Designing a small helical binder for the RelE toxin

The chosen site on RelE, an addiction module toxin from Desulfosporosinus, poses a problem of mixed chemistry. Aliphatic and aromatic side chains, which shed water readily, lie beside acidic and basic ones, which are costly to bury without a partner. A binder has to accommodate both kinds on one surface. Every structure and outcome described here comes from structure prediction, and binding was never measured.

The target sequence is MNIVPTNTFDQDVRDYIRKKKYRHIEDDLYDDIFKCLINDILIGDEIKGLNLSQSEHVYPARAKHTSVNVGKTNGFRLIYLYSESLSKIYLLTVYSKKDHETISKAEIKRIIKTYL

The starting design, a 93-residue minibinder with three helices, is NRRARRRRKYRRILRMFRRIRRSGNEEQYFFELLWLIWKARIALLDIENDDEDDDDDDDDEDEEEDEELKKELKKLLKEMQAIYEELAERRNQ

A model of the two together, with the target as the first chain:
Amino acid sequence: MNIVPTNTFDQDVRDYIRKKKYRHIEDDLYDDIFKCLINDILIGDEIKGLNLSQSEHVYPARAKHTSVNVGKTNGFRLIYLYSESLSKIYLLTVYSKKDHETISKAEIKRIIKTYL
Amino acid sequence: NRRARRRRKYRRILRMFRRIRRSGNEEQYFFELLWLIWKARIALLDIENDDEDDDDDDDDEDEEEDEELKKELKKLLKEMQAIYEELAERRNQ
């Protein structure tokens, strides 16, 4: 599976490191999410209602947030799109539950339109 | 110092990739390669979007070192990305 981070996702990570001093975010996402995805293990419950093609599926993955000492339930959320037809996973965005409410479907669609 | 911490991170990324390349067995390090590529992308964003200044960085030697490390990191990222994409294609087959 080819994993493709988007510029939106990378900027989210960089902002958390620089502005919130979450210096462990890279390791947290790698340990809990990247290791699964690179082994073709799709984690999270599919987000429906995005009006995507049948080969495209969006999931919210969870990771611990060790910079503030919380586990997966209150840690990071990484939204990714799996394209079965392309055999690719696009990392769309990430947010911290401590700092943000759940991302809207409208915002997810906007990010997808920008990169896909 | 934020610039010094940034330079140490860049040098670590460069060292880790060079170790993988010297091993002659990049396929064995497929996970690490993805992680290094991603960390390199984050590092380049930090250099290109250095808008937050809350400390004095008035060392001209630091500016020259930053520019040289940026060039090396861009070259490394291009090489790592090509290797990763080839390995990822093999795993899809």

Each step mutates the working design, the best binder so far, and is compared with it.

The first step changes Lys9 to Arg, Phe30 to Ile and Leu45 to Lys. Lys9, in helix 1, forms a salt bridge with target Glu26. In helix 2, Phe30 rests on target Ile38, and Leu45 on target Asp10 and Gln11. The combination is predicted to be deleterious. The complex cannot be modelled with confidence, so there are no new contacts to interpret, and the starting design stays.

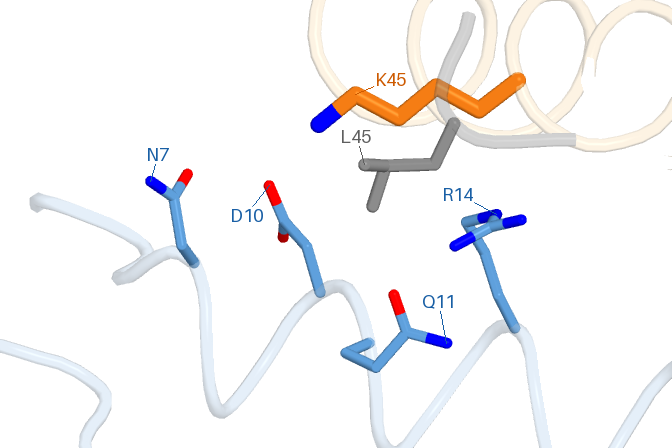
Leu45 to Lys near target Asn7, Asp10, Gln11 and Arg14, with the old side chain gray, the new one orange and target residues blue. The close-ups each come from a single predicted structure, whose polar contacts are dashed; the discussion ignores those that don't recur across predictions.

Next come Trp38 to Phe and Asn49 to Gln. Trp38, in helix 2, lies against target Pro5, Phe9, Val13, Glu26, Leu29 and Phe34 and hydrogen-bonds to Asp10. Asn49, in the following loop, makes backbone hydrogen bonds with target Arg14 and Arg18. Predicted affinity increases sharply, and both mutations enter the working design. Phe38 keeps target Phe9, Val13, Glu26 and Phe34, while Gln49 retains the bond to Arg14 and adds one to Gln11. The smaller ring may seat more easily and the longer amide reach farther, but their contributions cannot be separated.

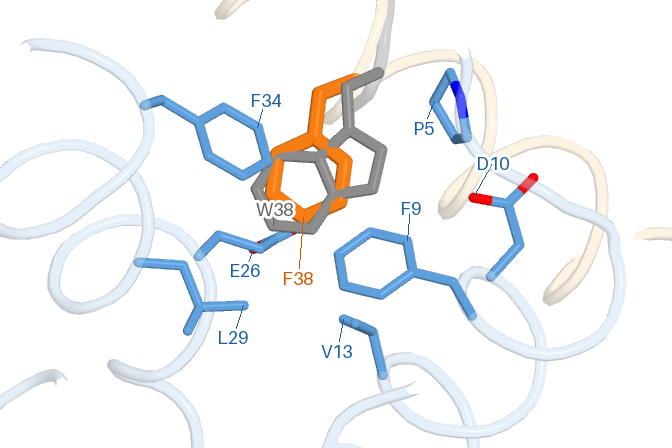
Trp38 to Phe among target Pro5, Phe9, Asp10, Val13, Glu26, Leu29 and Phe34.

The next step combines Arg5 to Ala, Phe30 to Val and Asp46 to His. Arg5, in helix 1, sits near the like-charged target Arg23, Phe30 covers target Ile38, and Asp46, in helix 2, pairs with target Arg14. The variant ranks worse. Ala5 has no steady partner, Val30 only grazes Ile38, and His46 leans on target Arg14 and Ile17. Reduced packing and the loss of Asp46's charge are both plausible costs.

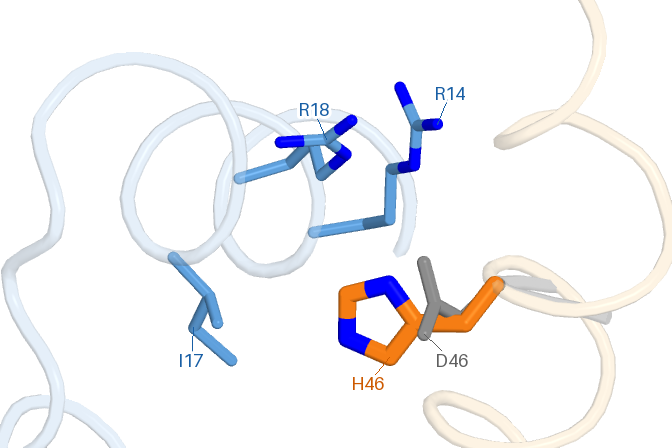
Asp46 to His beside target Arg14, Ile17 and Arg18.

Lys9 to His is then paired with Asn92 to Leu. Lys9 holds its bridge to target Glu26, and Asn92, at the end of helix 3, now hydrogen-bonds to the backbone of target Ser87. The modelled interface deteriorates. His9, shorter and mostly uncharged, loses the bridge, and the Leu92 side chain cannot hydrogen-bond. Either loss could contribute.

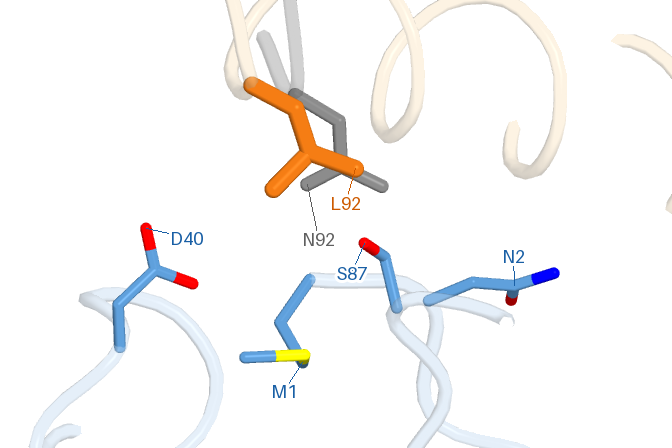
Asn92 to Leu near target Met1, Asn2, Asp40 and Ser87.

Arg2 to Met alters a helix 1 residue that lies against target Arg18 despite their shared charge. The mutation is predicted to be neutral and is not kept. Met2 makes no lasting contact, so any relief from repulsion may be offset by lost packing.

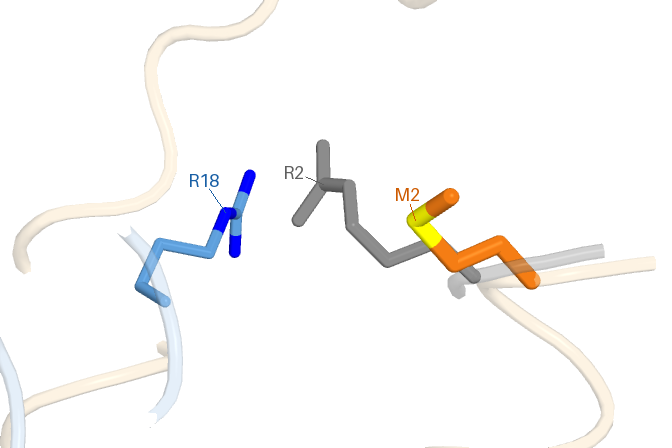
Arg2 to Met near target Arg18.

In helix 3, Ala88 to Glu replaces a methyl group that touches target Asn2. The variant outperforms the working design in silico and takes its place. Glu88 keeps the packing and adds a hydrogen bond to Asn2, a likely source of the gain, since a carboxylate is a good acceptor. Contacts also shift elsewhere: binder Phe31 reaches target Ile3 and binder Trp35 reaches target Leu29, while binder Phe30 leaves target Ile38.

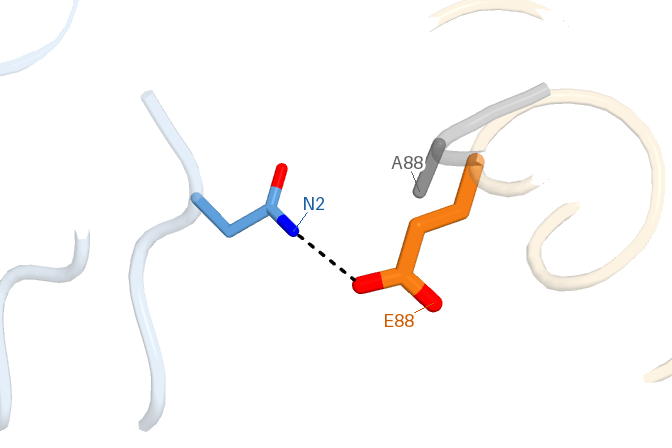
Ala88 to Glu beside target Asn2, with the old binder laid onto the new pose.

Leu34 to Gln changes a helix 2 residue that packs against target Ile3 and Phe34. Predicted affinity decreases. Gln34 still touches Phe34 and hydrogen-bonds to the backbone of Ile3, but binder Phe31 loses its contact with Ile3. The new bond probably does not repay the cost of moving an amide out of water into nonpolar surroundings.

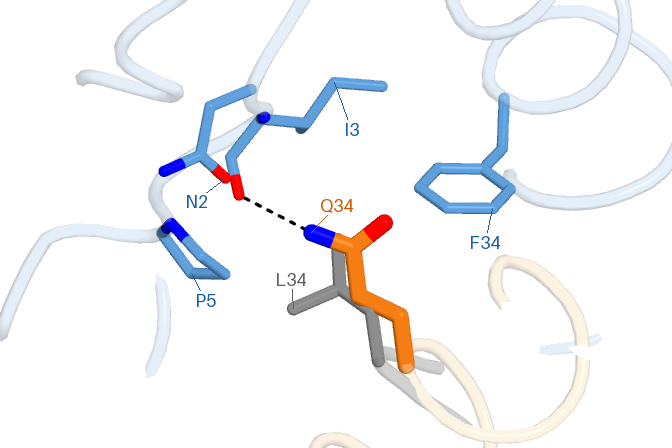
Leu34 to Gln near target Asn2, Ile3, Pro5 and Phe34.

The adjacent mutation, Trp35 to Phe, concerns an indole spread over target Glu26, Leu29, Tyr30 and Phe34. This variant underperforms in silico. Phe35 no longer reaches Leu29, and binder Phe31 and Leu34 both lose target Phe34. The larger ring appears to support the packing around it as well as its own.

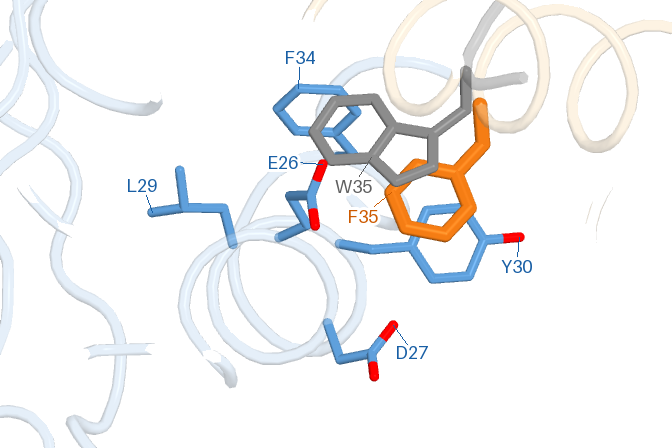
Trp35 to Phe against target Glu26, Asp27, Leu29, Tyr30 and Phe34.

Arg2 to Glu reverses the charge of the residue lying against target Arg18. The design ranks worse. Glu2 does form salt bridges with target Lys21 and Arg23, but binder Phe31 loses target Ile3 and binder Trp35 loses target Leu29. Ion pairs weakened by water may be a poor exchange for that packing.

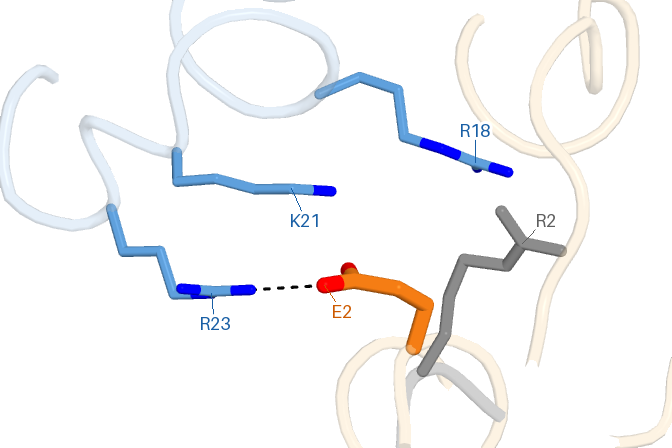
Arg2 to Glu near target Arg18, Lys21 and Arg23.

Arg5 to Tyr removes a positive charge that presses against target Arg23. Predicted affinity is about unchanged, and the working design stays. Tyr5 packs against target Ile17 and Arg23, but binder Arg8 now lies near Arg23, so the repulsion may simply have moved.

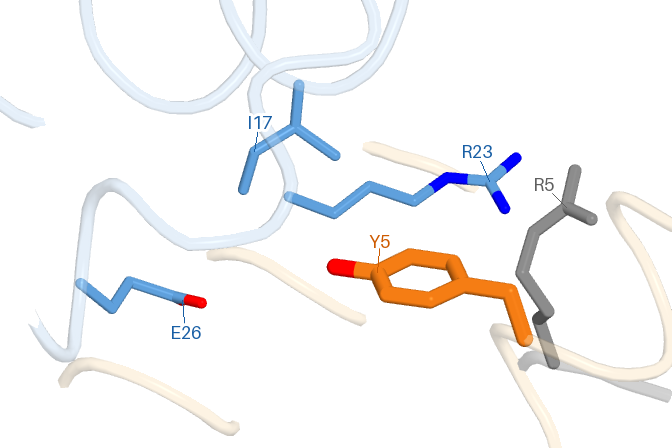
Arg5 to Tyr near target Ile17, Arg23 and Glu26.

Ala43 to Leu enlarges a helix 2 residue that has no regular contact with the target. The effect is predicted to be neutral, and the mutation is set aside. Leu43 finds no partner either, so its extra nonpolar surface presumably goes unused.

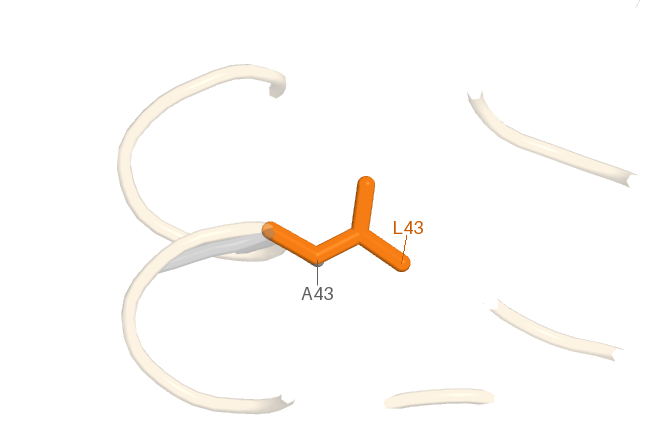
Ala43 to Leu, with no target residue close enough to be drawn.

Arg2 to Glu returns, now with Lys9 to Phe. The old residues touch target Arg18 and Glu26, respectively. The modelled interface deteriorates severely. Neither new residue holds a contact, and binder Phe31 and Leu34 lose target Phe34. Because Glu2 alone does less harm, replacing Lys9 probably adds to the damage.

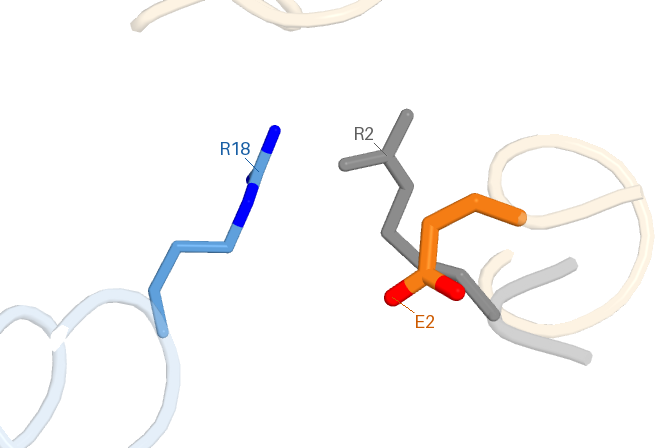
Arg2 to Glu near target Arg18.

Another step joins Leu34 to Lys with Tyr84 to Phe. Leu34 sits on target Ile3 and Phe34, whereas Tyr84, in helix 3, only brushes Ile3. The pair is predicted to be strongly deleterious, and no reliable binding arrangement emerges. A charge in the nonpolar patch is the likelier cause, given the result with Gln34, though Phe84 is not tested alone.

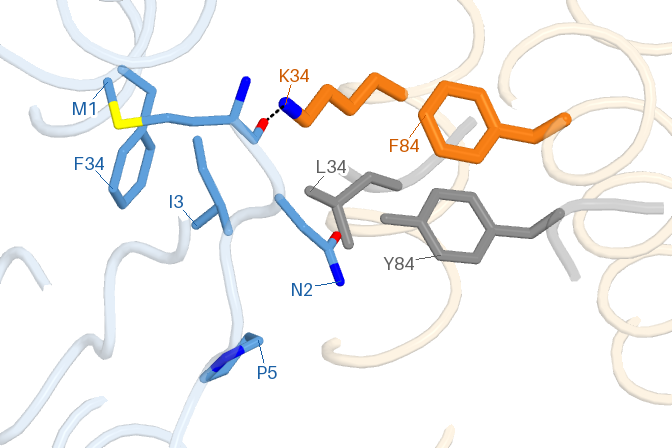
Leu34 to Lys and Tyr84 to Phe near target Met1, Asn2, Ile3, Pro5 and Phe34.

Asn92 to Asp alters a residue that by now only skims target Asn2. The variant ranks about the same and is not adopted. Asp92 has no steady partner, suggesting that this helix end contributes little. Binder Phe31 also loses target Ile3, so that loss alone need not be costly.

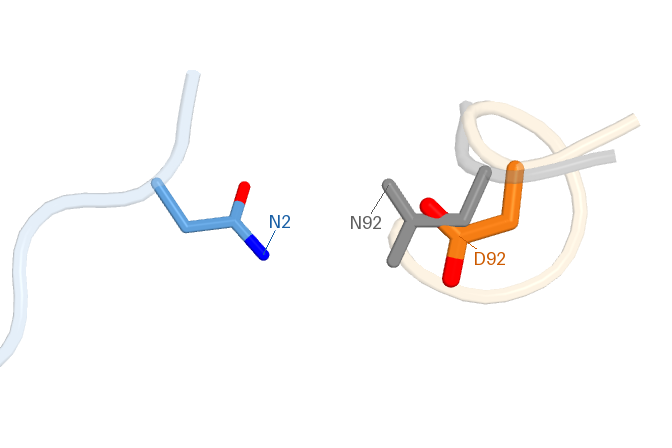
Asn92 to Asp near target Asn2.

Asp46 to Asn and Asp56 to Trp each remove a negative charge. Asp46 lightly touches target Arg14 and Arg18, and Asp56, in the acidic loop, has no stable contact. Predicted affinity decreases steeply. Asn46 remains at the fringe of the site and Trp56 finds no partner, so the contacts do not explain the drop. Weaker long-range attraction to the target's arginines is one possibility.

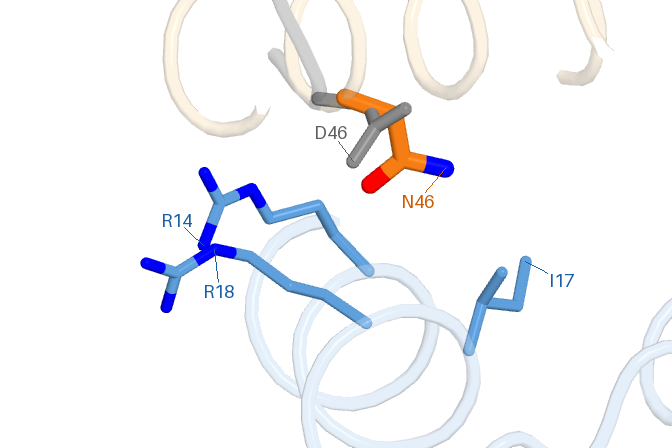
Asp46 to Asn beside target Arg14, Ile17 and Arg18.

Lys9 to Asn, Leu34 to Val and Gln49 to Arg are made together. Lys9 pairs with target Glu26, Leu34 packs on target Ile3 and Phe34, and Gln49 hydrogen-bonds to target Gln11 and Arg14. The design ranks far worse. Asn9 loses the bridge, Val34 no longer reaches Ile3, and Arg49 gives up the bond to Gln11 while laying a positive charge against Arg14. Any of these could be responsible.

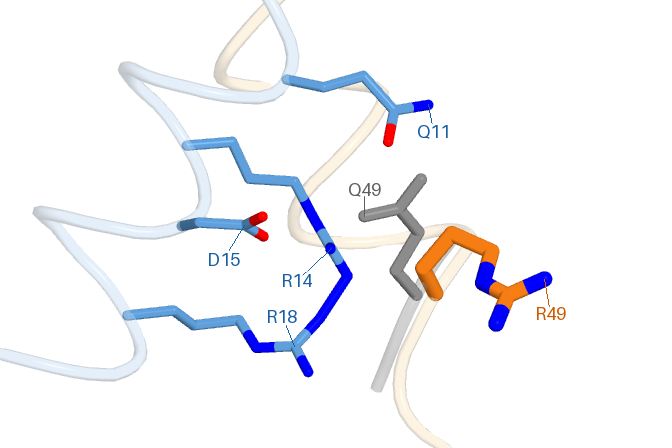
Gln49 to Arg near target Gln11, Arg14, Asp15 and Arg18.

Lys9 to Arg, Leu34 to Met and Leu45 to Ile all preserve chemical class. Lys9 and Leu34 have the partners just described, and Leu45 rests on target Asp10 and Arg14. The variant underperforms in silico. Those contacts all survive, and Met34 adds target Pro5, but binder Phe31 loses target Ile3 and binder Trp35 loses target Leu29. Side-chain shape may therefore matter as well as polarity.

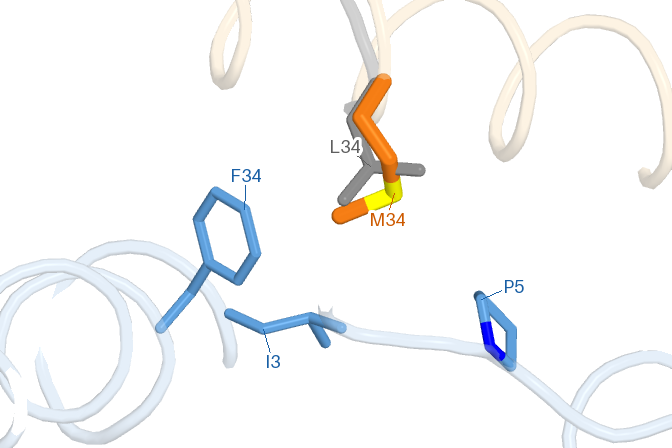
Leu34 to Met against target Ile3, Pro5 and Phe34.

Arg5 to Tyr is tried again, with Ile42 to Val and Asp50 to Glu. Arg5 abuts target Arg23, Ile42 in helix 2 packs on target Asp10, Val13 and Arg14, and Asp50 in the loop pairs with target Arg18. The modelled interface improves, and all three mutations are carried forward. Tyr5 covers target Ile17 and Arg23, Val42 keeps Val13 and Arg14, and Glu50 only grazes the two arginines. Binder Phe38 regains target Glu26, and binder Asp46 gains a backbone hydrogen bond with target Arg18. Since Tyr5 alone is neutral, the gain seems to need at least one of the other mutations, perhaps because the smaller valine lets the helix settle.

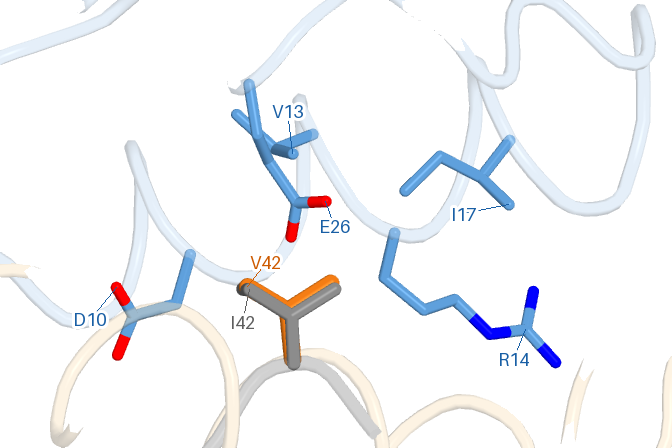
Ile42 to Val near target Asp10, Val13, Arg14, Ile17 and Glu26.

This working design is the best overall. It has a confidently predicted interface and ranks far better than the start, carrying Tyr5, Phe38, Val42, Gln49, Glu50 and Glu88.

Its sequence is NRRAYRRRKYRRILRMFRRIRRSGNEEQYFFELLWLIFKARVALLDIEQEDEDDDDDDDDEDEEEDEELKKELKKLLKEMQAIYEELEERRNQ

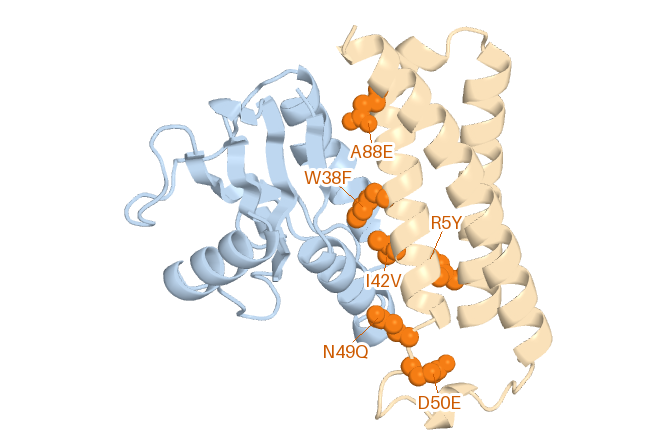
The final complex, with the target pale blue, the binder pale orange and the side chains that differ from the start as orange spheres.

The predictions favor a binder whose second helix presents a closely fitted nonpolar face. Phe31 and Leu34 cover target Ile3 and Phe34, and Trp35 spans target Glu26, Leu29, Tyr30 and Phe34. Phe38 sits on target Pro5, Phe9 and Val13, with the aliphatic Val42 and Leu45 continuing toward target Arg14. Single mutations support leucine over glutamine at 34 and tryptophan over phenylalanine at 35, whereas Phe38 and Val42 are supported only in combinations.

Around that face, the predictions favor matched polar partners: Glu88 for target Asn2, Gln49 for target Gln11 and Arg14, Arg41 for target Asp10, and Asp46 and the acidic loop for target Arg14 and Arg18. Lys9, opposite target Glu26, is also worth keeping, since every variant that replaces it ranks worse, although none isolates it. The changes to avoid are polar or charged side chains at 34, a smaller ring at 35, glutamate at 2 and, less certainly, the removal of acidic residues in and just before the loop. A new hydrogen bond or salt bridge is no guarantee of a predicted gain when nonpolar packing is lost along with it.